# Fitting a minibinder to a bacterial ribosome-associated protein

How does a small helical protein grip the face of a β-sheet where an exposed tryptophan and aliphatic side chains lie among charged and polar groups? It has to cover the greasy surface without leaving the polar groups cut off from both water and partners. The target posing this problem is the sigma 54 modulation protein / S30EA ribosomal protein from Nitrobacteraceae.

Target sequence: MQIAPEITFEGSESSDAARSQILSEIERLETHHHRITGCRVKVIAPSHKHRHGVGFQVHIWLTMPPHENIVVNQSGTNDVRHEHAQVAIKDAFAALRRQVDSLAA

Starting minibinder, 69 residues: MKKTTNELFMELYEMFPAMMDNEESFELVDEFAKESAKANEAGSRAEKRRVLEKSHAEFVKLYEEWKAQ

Modelled complex:
């Protein structure tokens, strides 16, 4: 079963490097979890409008039949390393992988 | 009529992008993600539903306020 992922960037222009990184992470996840049917990733750039965080925020919404819907929010607060989109994306997918692995049957 | 778990999840998914500039929406998503992960680890379908219903109600309230301006 193939994923048709949706990748969205907010507060910045999209990045080919970040998009490729996200697609690689999804491909790795799908290799171990063939029941994934949908994945939506949103990368939110740090902004002076959002006073709570100094780094990128990454949300991942995953669908995995029959009844599993997983949400991950990698907050841009408390971690200066998340000033780099690459690190924020990596950490968000690590958190997602932990939840998917815990639900593996 | 009662909404299914999937219908509630999809409504949250659709409401969130509309409020990206709202600080309260970021806090709600963070709380939802943390509580949802805890329910998933416990393997409790009832807790997963409760967390989703709570977050959905909170988001609907915020979304209606945002929409009304």
């Amino acid at each position: 079963m193939q994923i048709a992922p949706e990748i969205t960037f907010e507060g910045s222009e999209s990045s080919d490097a970040a998009r490729s990184q996200i697609l690689s992470e999804i491909e790795r996840l799908e290799t171990h979890h063939h029941r994934i049917t949908g994945c939506r990733v949103k990368v939110i750039a740090p902004s002076h409008k959002h006073r709570h965080g100094v780094g990128f925020q990454v949300h991942i919404w995953l669908t995995m039949p029959p009844h599993e819907n997983i949400v991950v929010n990698q907050s841009g607060t408390n971690d200066v390393r998340h000033e780099h989109a690459q690190v924020a994306i990596k950490d968000a997918f690590a958190a997602l992988r932990r939840q998917v692995d815990s639900l593996a049957a | 009529m009662k909404k299914t778990t999937n219908e509630l999840f999809m409504e949250l998914y659709e409401m969130f992008p509309a409020m990206m500039d709202n600080e309260e929406s970021f806090e709600l998503v963070d709380e939802f993600a943390k509580e949802s992960a805890k329910a998933n680890e416990a393997g409790s379908r009832a807790e997963k539903r409760r967390v989703l219903e709570k977050s959905h109600a909170e988001f609907v309230k915020l979304y209606e306020e945002w929409k009304a301006q």

All structures and binding changes here are computed predictions, not laboratory measurements. Each mutant is made from the reference, the best design so far, and compared with it. Substitutions are always in the binder.

## F9->Y / M20->E

With F9->Y / M20->E, does the binder hold the target any differently?

Prediction: Yes, it holds on better, and this mutant becomes the reference.

In helix 1, F9 rests against target W61 and N69. Tyrosine keeps both, reaches target L62 and T63, and hydrogen-bonds to the backbone of L62 and I70. In the binder's loop, M20 lies against target E10 and I44, whereas glutamate only grazes E10. Either substitution could account for the gain.

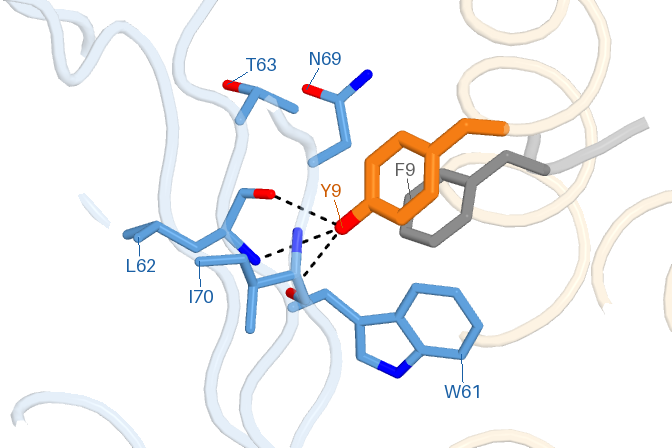
F9->Y beside target W61, L62, T63, N69 and I70, with the old side chain gray, the new one orange and target residues blue. The close-ups each come from a single predicted structure, whose polar contacts are dashed; the text counts only contacts that most of the models share.

## D30->T / N40->A

Would you keep D30->T / N40->A or drop it?

Prediction: Drop it; binding suffers badly.

In the reference, these helix 2 residues form hydrogen bonds, D30 to target N73 and N40 to target Q99, and N40 also touches target L103. The mutant cannot be placed reliably. Losing polar anchors is a plausible cause, but the two effects cannot be separated.

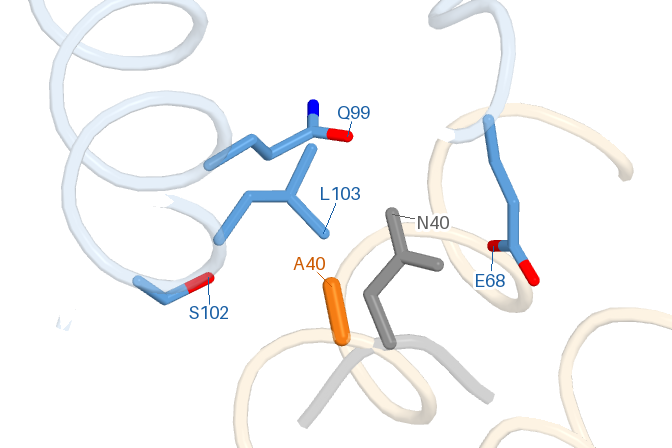
N40->A near target E68, Q99, S102 and L103.

## E20->M

Will E20->M let the binder engage the target more strongly?

Prediction: No, less strongly, so E20 stays.

Restoring the loop methionine alongside Y9 leaves the binding geometry uncertain. Since E20 hardly reaches target E10, its contacts do not explain the loss.

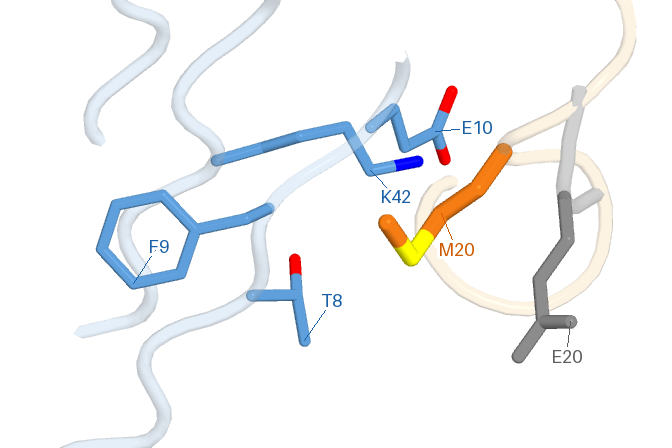
E20->M, overlaid on the reference's pose, near target T8, F9, E10 and K42.

## V29->R

If we swap in V29->R, does the binder's hold change?

Prediction: Yes, it loses much of its hold, and V29 stays.

This helix 2 valine sits against target H59 and W61. No dependable arrangement emerges with arginine, whose long, charged side chain probably fits poorly against those rings.

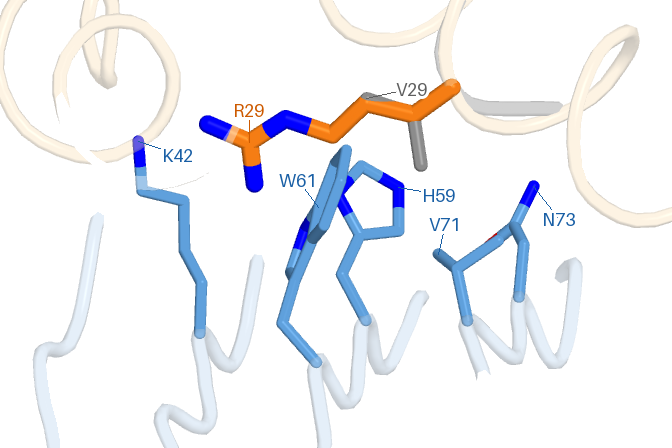
V29->R, overlaid on the reference's pose, near target K42, H59, W61, V71 and N73.

## Y9->F

Is Y9->F one to keep or to drop?

Prediction: Keep it; binding improves, giving a new reference.

Phenylalanine gives up the hydrogen bonds to the target backbone but still nestles against target W61, T63, N69 and I70. The hydroxyl may not repay the cost of shedding its water. This design differs from the start only by M20->E, so glutamate earns the credit for the predicted gain over the start.

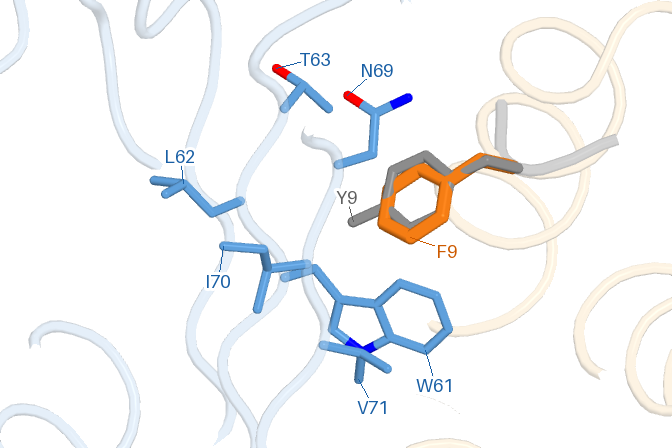
Y9->F among target W61, L62, T63, N69, I70 and V71.

## P17->S

Will P17->S make the binder engage more strongly?

Prediction: Yes, more strongly, and S17 joins the reference.

Proline in helix 1 leans on target R40, while serine hydrogen-bonds to target K42. Binder Y13 also shifts, trading hydrogen bonds with target C39 and R40 for one with E6 and contact with K42. The new polar pairing, a more relaxed helix, or both may be responsible.

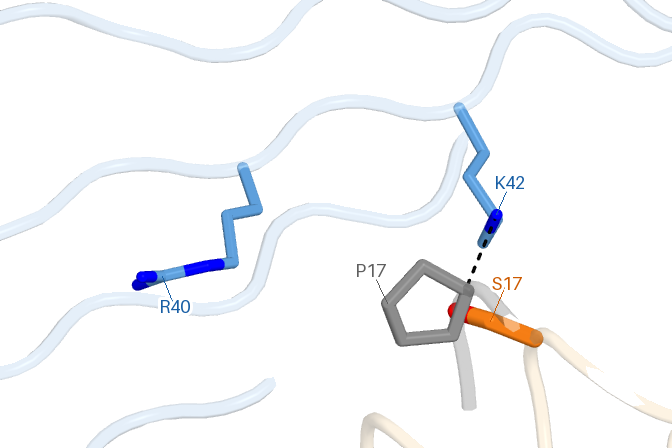
P17->S beside target R40 and K42.

## F9->L / D21->G

Does the binder hold on any differently with F9->L / D21->G?

Prediction: Yes, its hold weakens, and the reference stands.

Leucine retains target W61 and N69 but misses T63, I70 and V71, and binder F32 loses touch with W61. In the loop, glycine gives up the faint contact of D21 with target H48. Poorer filling at position 9 seems the likelier cause, though a looser loop could contribute.

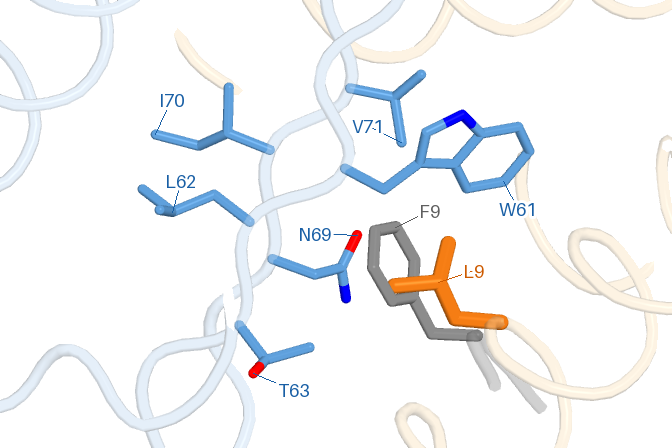
F9->L among target W61, L62, T63, N69, I70 and V71.

## L12->H

Should L12->H be kept or dropped?

Prediction: Drop it; binding suffers.

Both side chains meet target W61 from helix 1, and binder N6 even gains a hydrogen bond to target N69, so the contacts alone do not explain the loss. The more polar histidine may make a poorer cover for tryptophan.

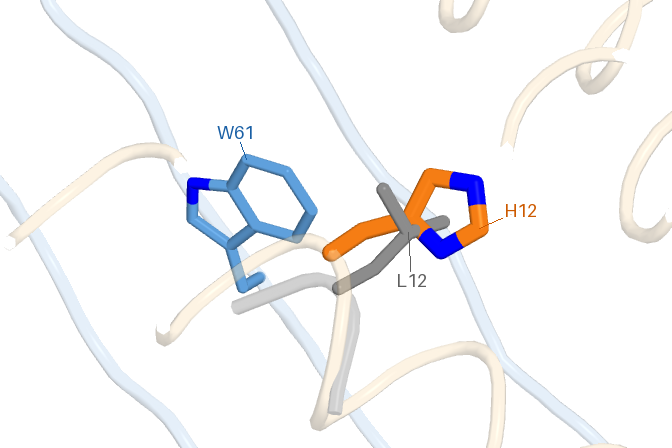
L12->H beside target W61.

## F9->L / D30->Q

Will F9->L / D30->Q strengthen engagement with the target?

Prediction: No, it weakens it, and neither substitution is kept.

Leucine again reaches only target W61 and N69. Q30 merely brushes target N73, where aspartate makes a hydrogen bond, and the salt bridge from binder K48 to target E68 disappears. The two mutants sharing F9->L suggest that the ring matters, although neither isolates it.

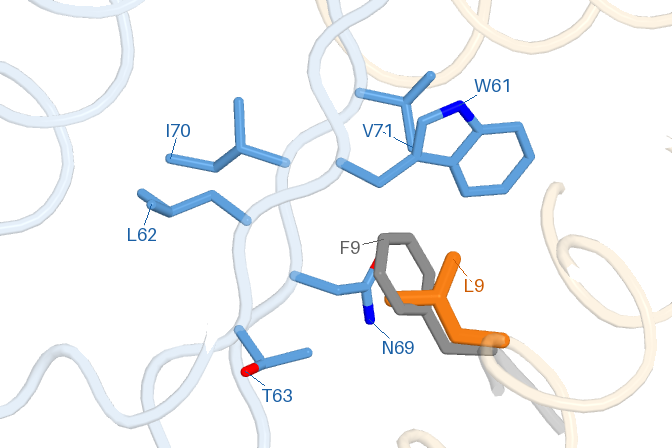
F9->L with target W61, L62, T63, N69, I70 and V71.

## E23->T

If we swap in E23->T, is the hold any different?

Prediction: Not really; it is much as before, and E23 stays.

Glutamate in helix 2 lies against target H50, while threonine only skims target H52. This contact with the target's loop appears to contribute little.

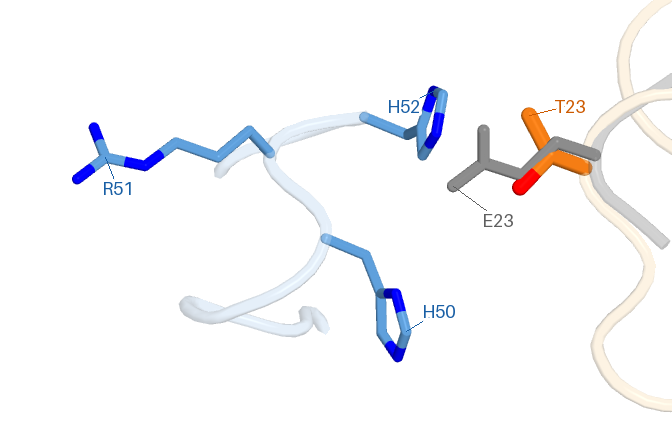
E23->T near target H50, R51 and H52.

## F26->L

Would you keep F26->L or drop it?

Prediction: Either way; binding hardly shifts. The reference retains F26.

The helix 2 phenylalanine covers target I44 and H59. Leucine makes only glancing contact with these and with target Q57 and N73, so close packing here seems dispensable.

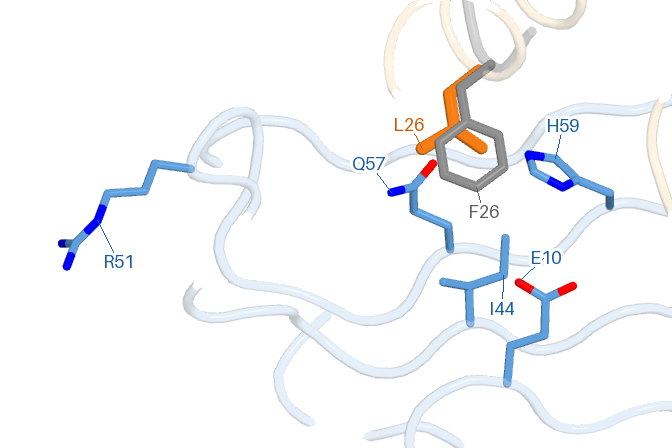
F26->L near target E10, I44, R51, Q57 and H59.

## K48->A

Will K48->A let the binder engage more strongly?

Prediction: No, about as strongly, and K48 stays.

Alanine removes the salt bridge from helix 3 to target E68 and makes no lasting contact of its own. Surface ion pairs often add little because water solvates the separated charges well, which may apply here.

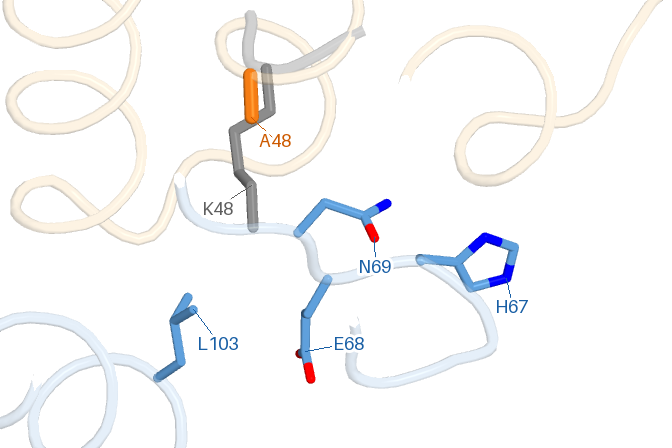
K48->A near target H67, E68, N69 and L103.

## F26->Y

Does F26->Y change how the binder holds on?

Prediction: Not appreciably, so the reference is unchanged.

Tyrosine stays on target I44, exchanges H59 for H52, and hydrogen-bonds to target E10. With phenylalanine, leucine and tyrosine faring alike, position 26 looks tolerant of sizeable, mostly nonpolar side chains.

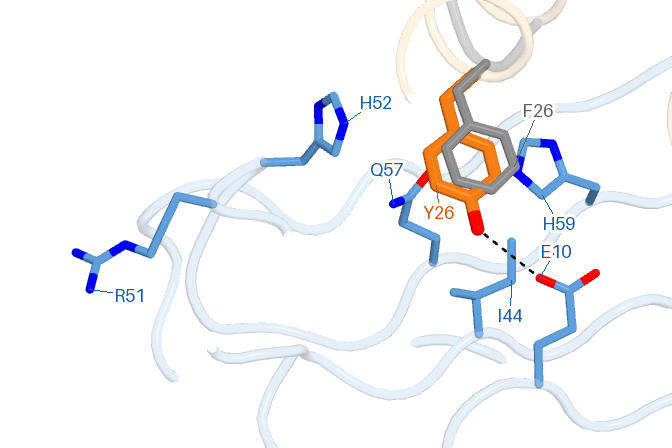
F26->Y near target E10, I44, R51, H52, Q57 and H59.

## S17->Q

Is S17->Q one to keep or to drop?

Prediction: Either would do; binding is about level. S17 stays.

Glutamine, like serine, hydrogen-bonds to target K42. Offering an acceptor, or simply not being proline, may matter more here than length.

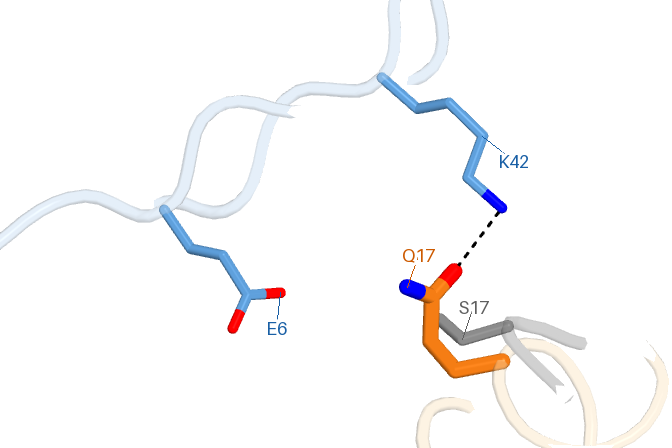
S17->Q beside target E6 and K42.

## L12->I

Will L12->I let the binder engage the target more strongly?

Prediction: Yes, more strongly, and I12 enters the reference.

Both isomers touch target W61. Elsewhere, binder D21 gains contact with target K49, and binder F26 with target Q57. Taken with the histidine result, this suggests that position 12 prefers a hydrocarbon, and that isoleucine's branching may seat the helix better.

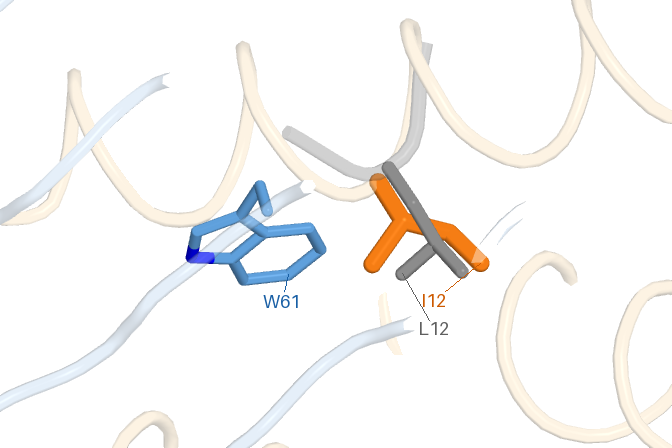
L12->I beside target W61.

## E20->M / A33->G

With E20->M / A33->G, does the binder hold on any differently?

Prediction: Yes, it holds on better, and both substitutions are carried forward.

E20 has no stable partner in this reference, whereas methionine settles against target E10, K42 and I44. In helix 2, A33 rests on target V71, while glycine only grazes V71 and N73. Binder T5 gains a hydrogen bond to the backbone of target H67, and N6 one to target N69.

E20->M alone is unfavorable in the earlier background, so context seems to matter. Glycine might let the helices settle differently, but positions 9, 12 and 17 also differ, and neither substitution can be credited alone.

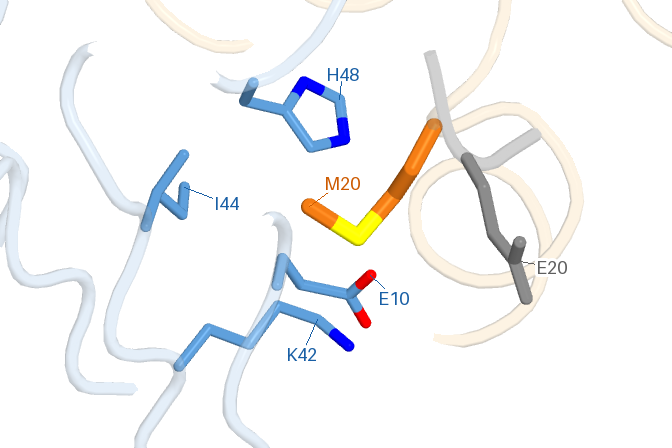
E20->M near target E10, K42, I44 and H48.

## The design with L12->I / P17->S / A33->G

The best design overall is predicted to bind far better than the start, and its interface is modelled with confidence. Positions 9 and 20 have returned to their starting residues, leaving three net substitutions.

Final sequence: MKKTTNELFMEIYEMFSAMMDNEESFELVDEFGKESAKANEAGSRAEKRRVLEKSHAEFVKLYEEWKAQ

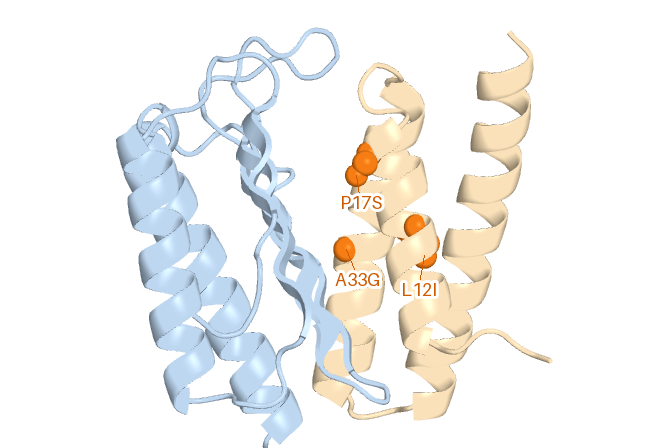
The whole complex, with the target pale blue, the binder pale orange and the side chains that differ from the start as orange spheres.

## What this target wants from a binder

The predictions favor a nonpolar cover over target W61 and its neighbors, built from binder F9, I12, Y13, V29 and F32. Phenylalanine is preferred at 9 over tyrosine and probably leucine, isoleucine at 12 over leucine and histidine, and compact valine at 29 strongly over arginine. Y13 and F32 are supported only by their modelled contacts.

Around that patch, the predictions favor polar partners: serine or glutamine instead of proline at 17, facing target K42, and the D30 and N40 pair, which in the final model reach target S75 and Q99 respectively. Methionine at 20 is favored only in the later background that includes G33. Positions 23, 26 and 48 tolerate the substitutions tried.

The changes to avoid most are a bulky charge at 29 and replacing D30 and N40 together. An added hydrogen bond is not enough by itself to improve predicted binding, as tyrosine shows at both 9 and 26.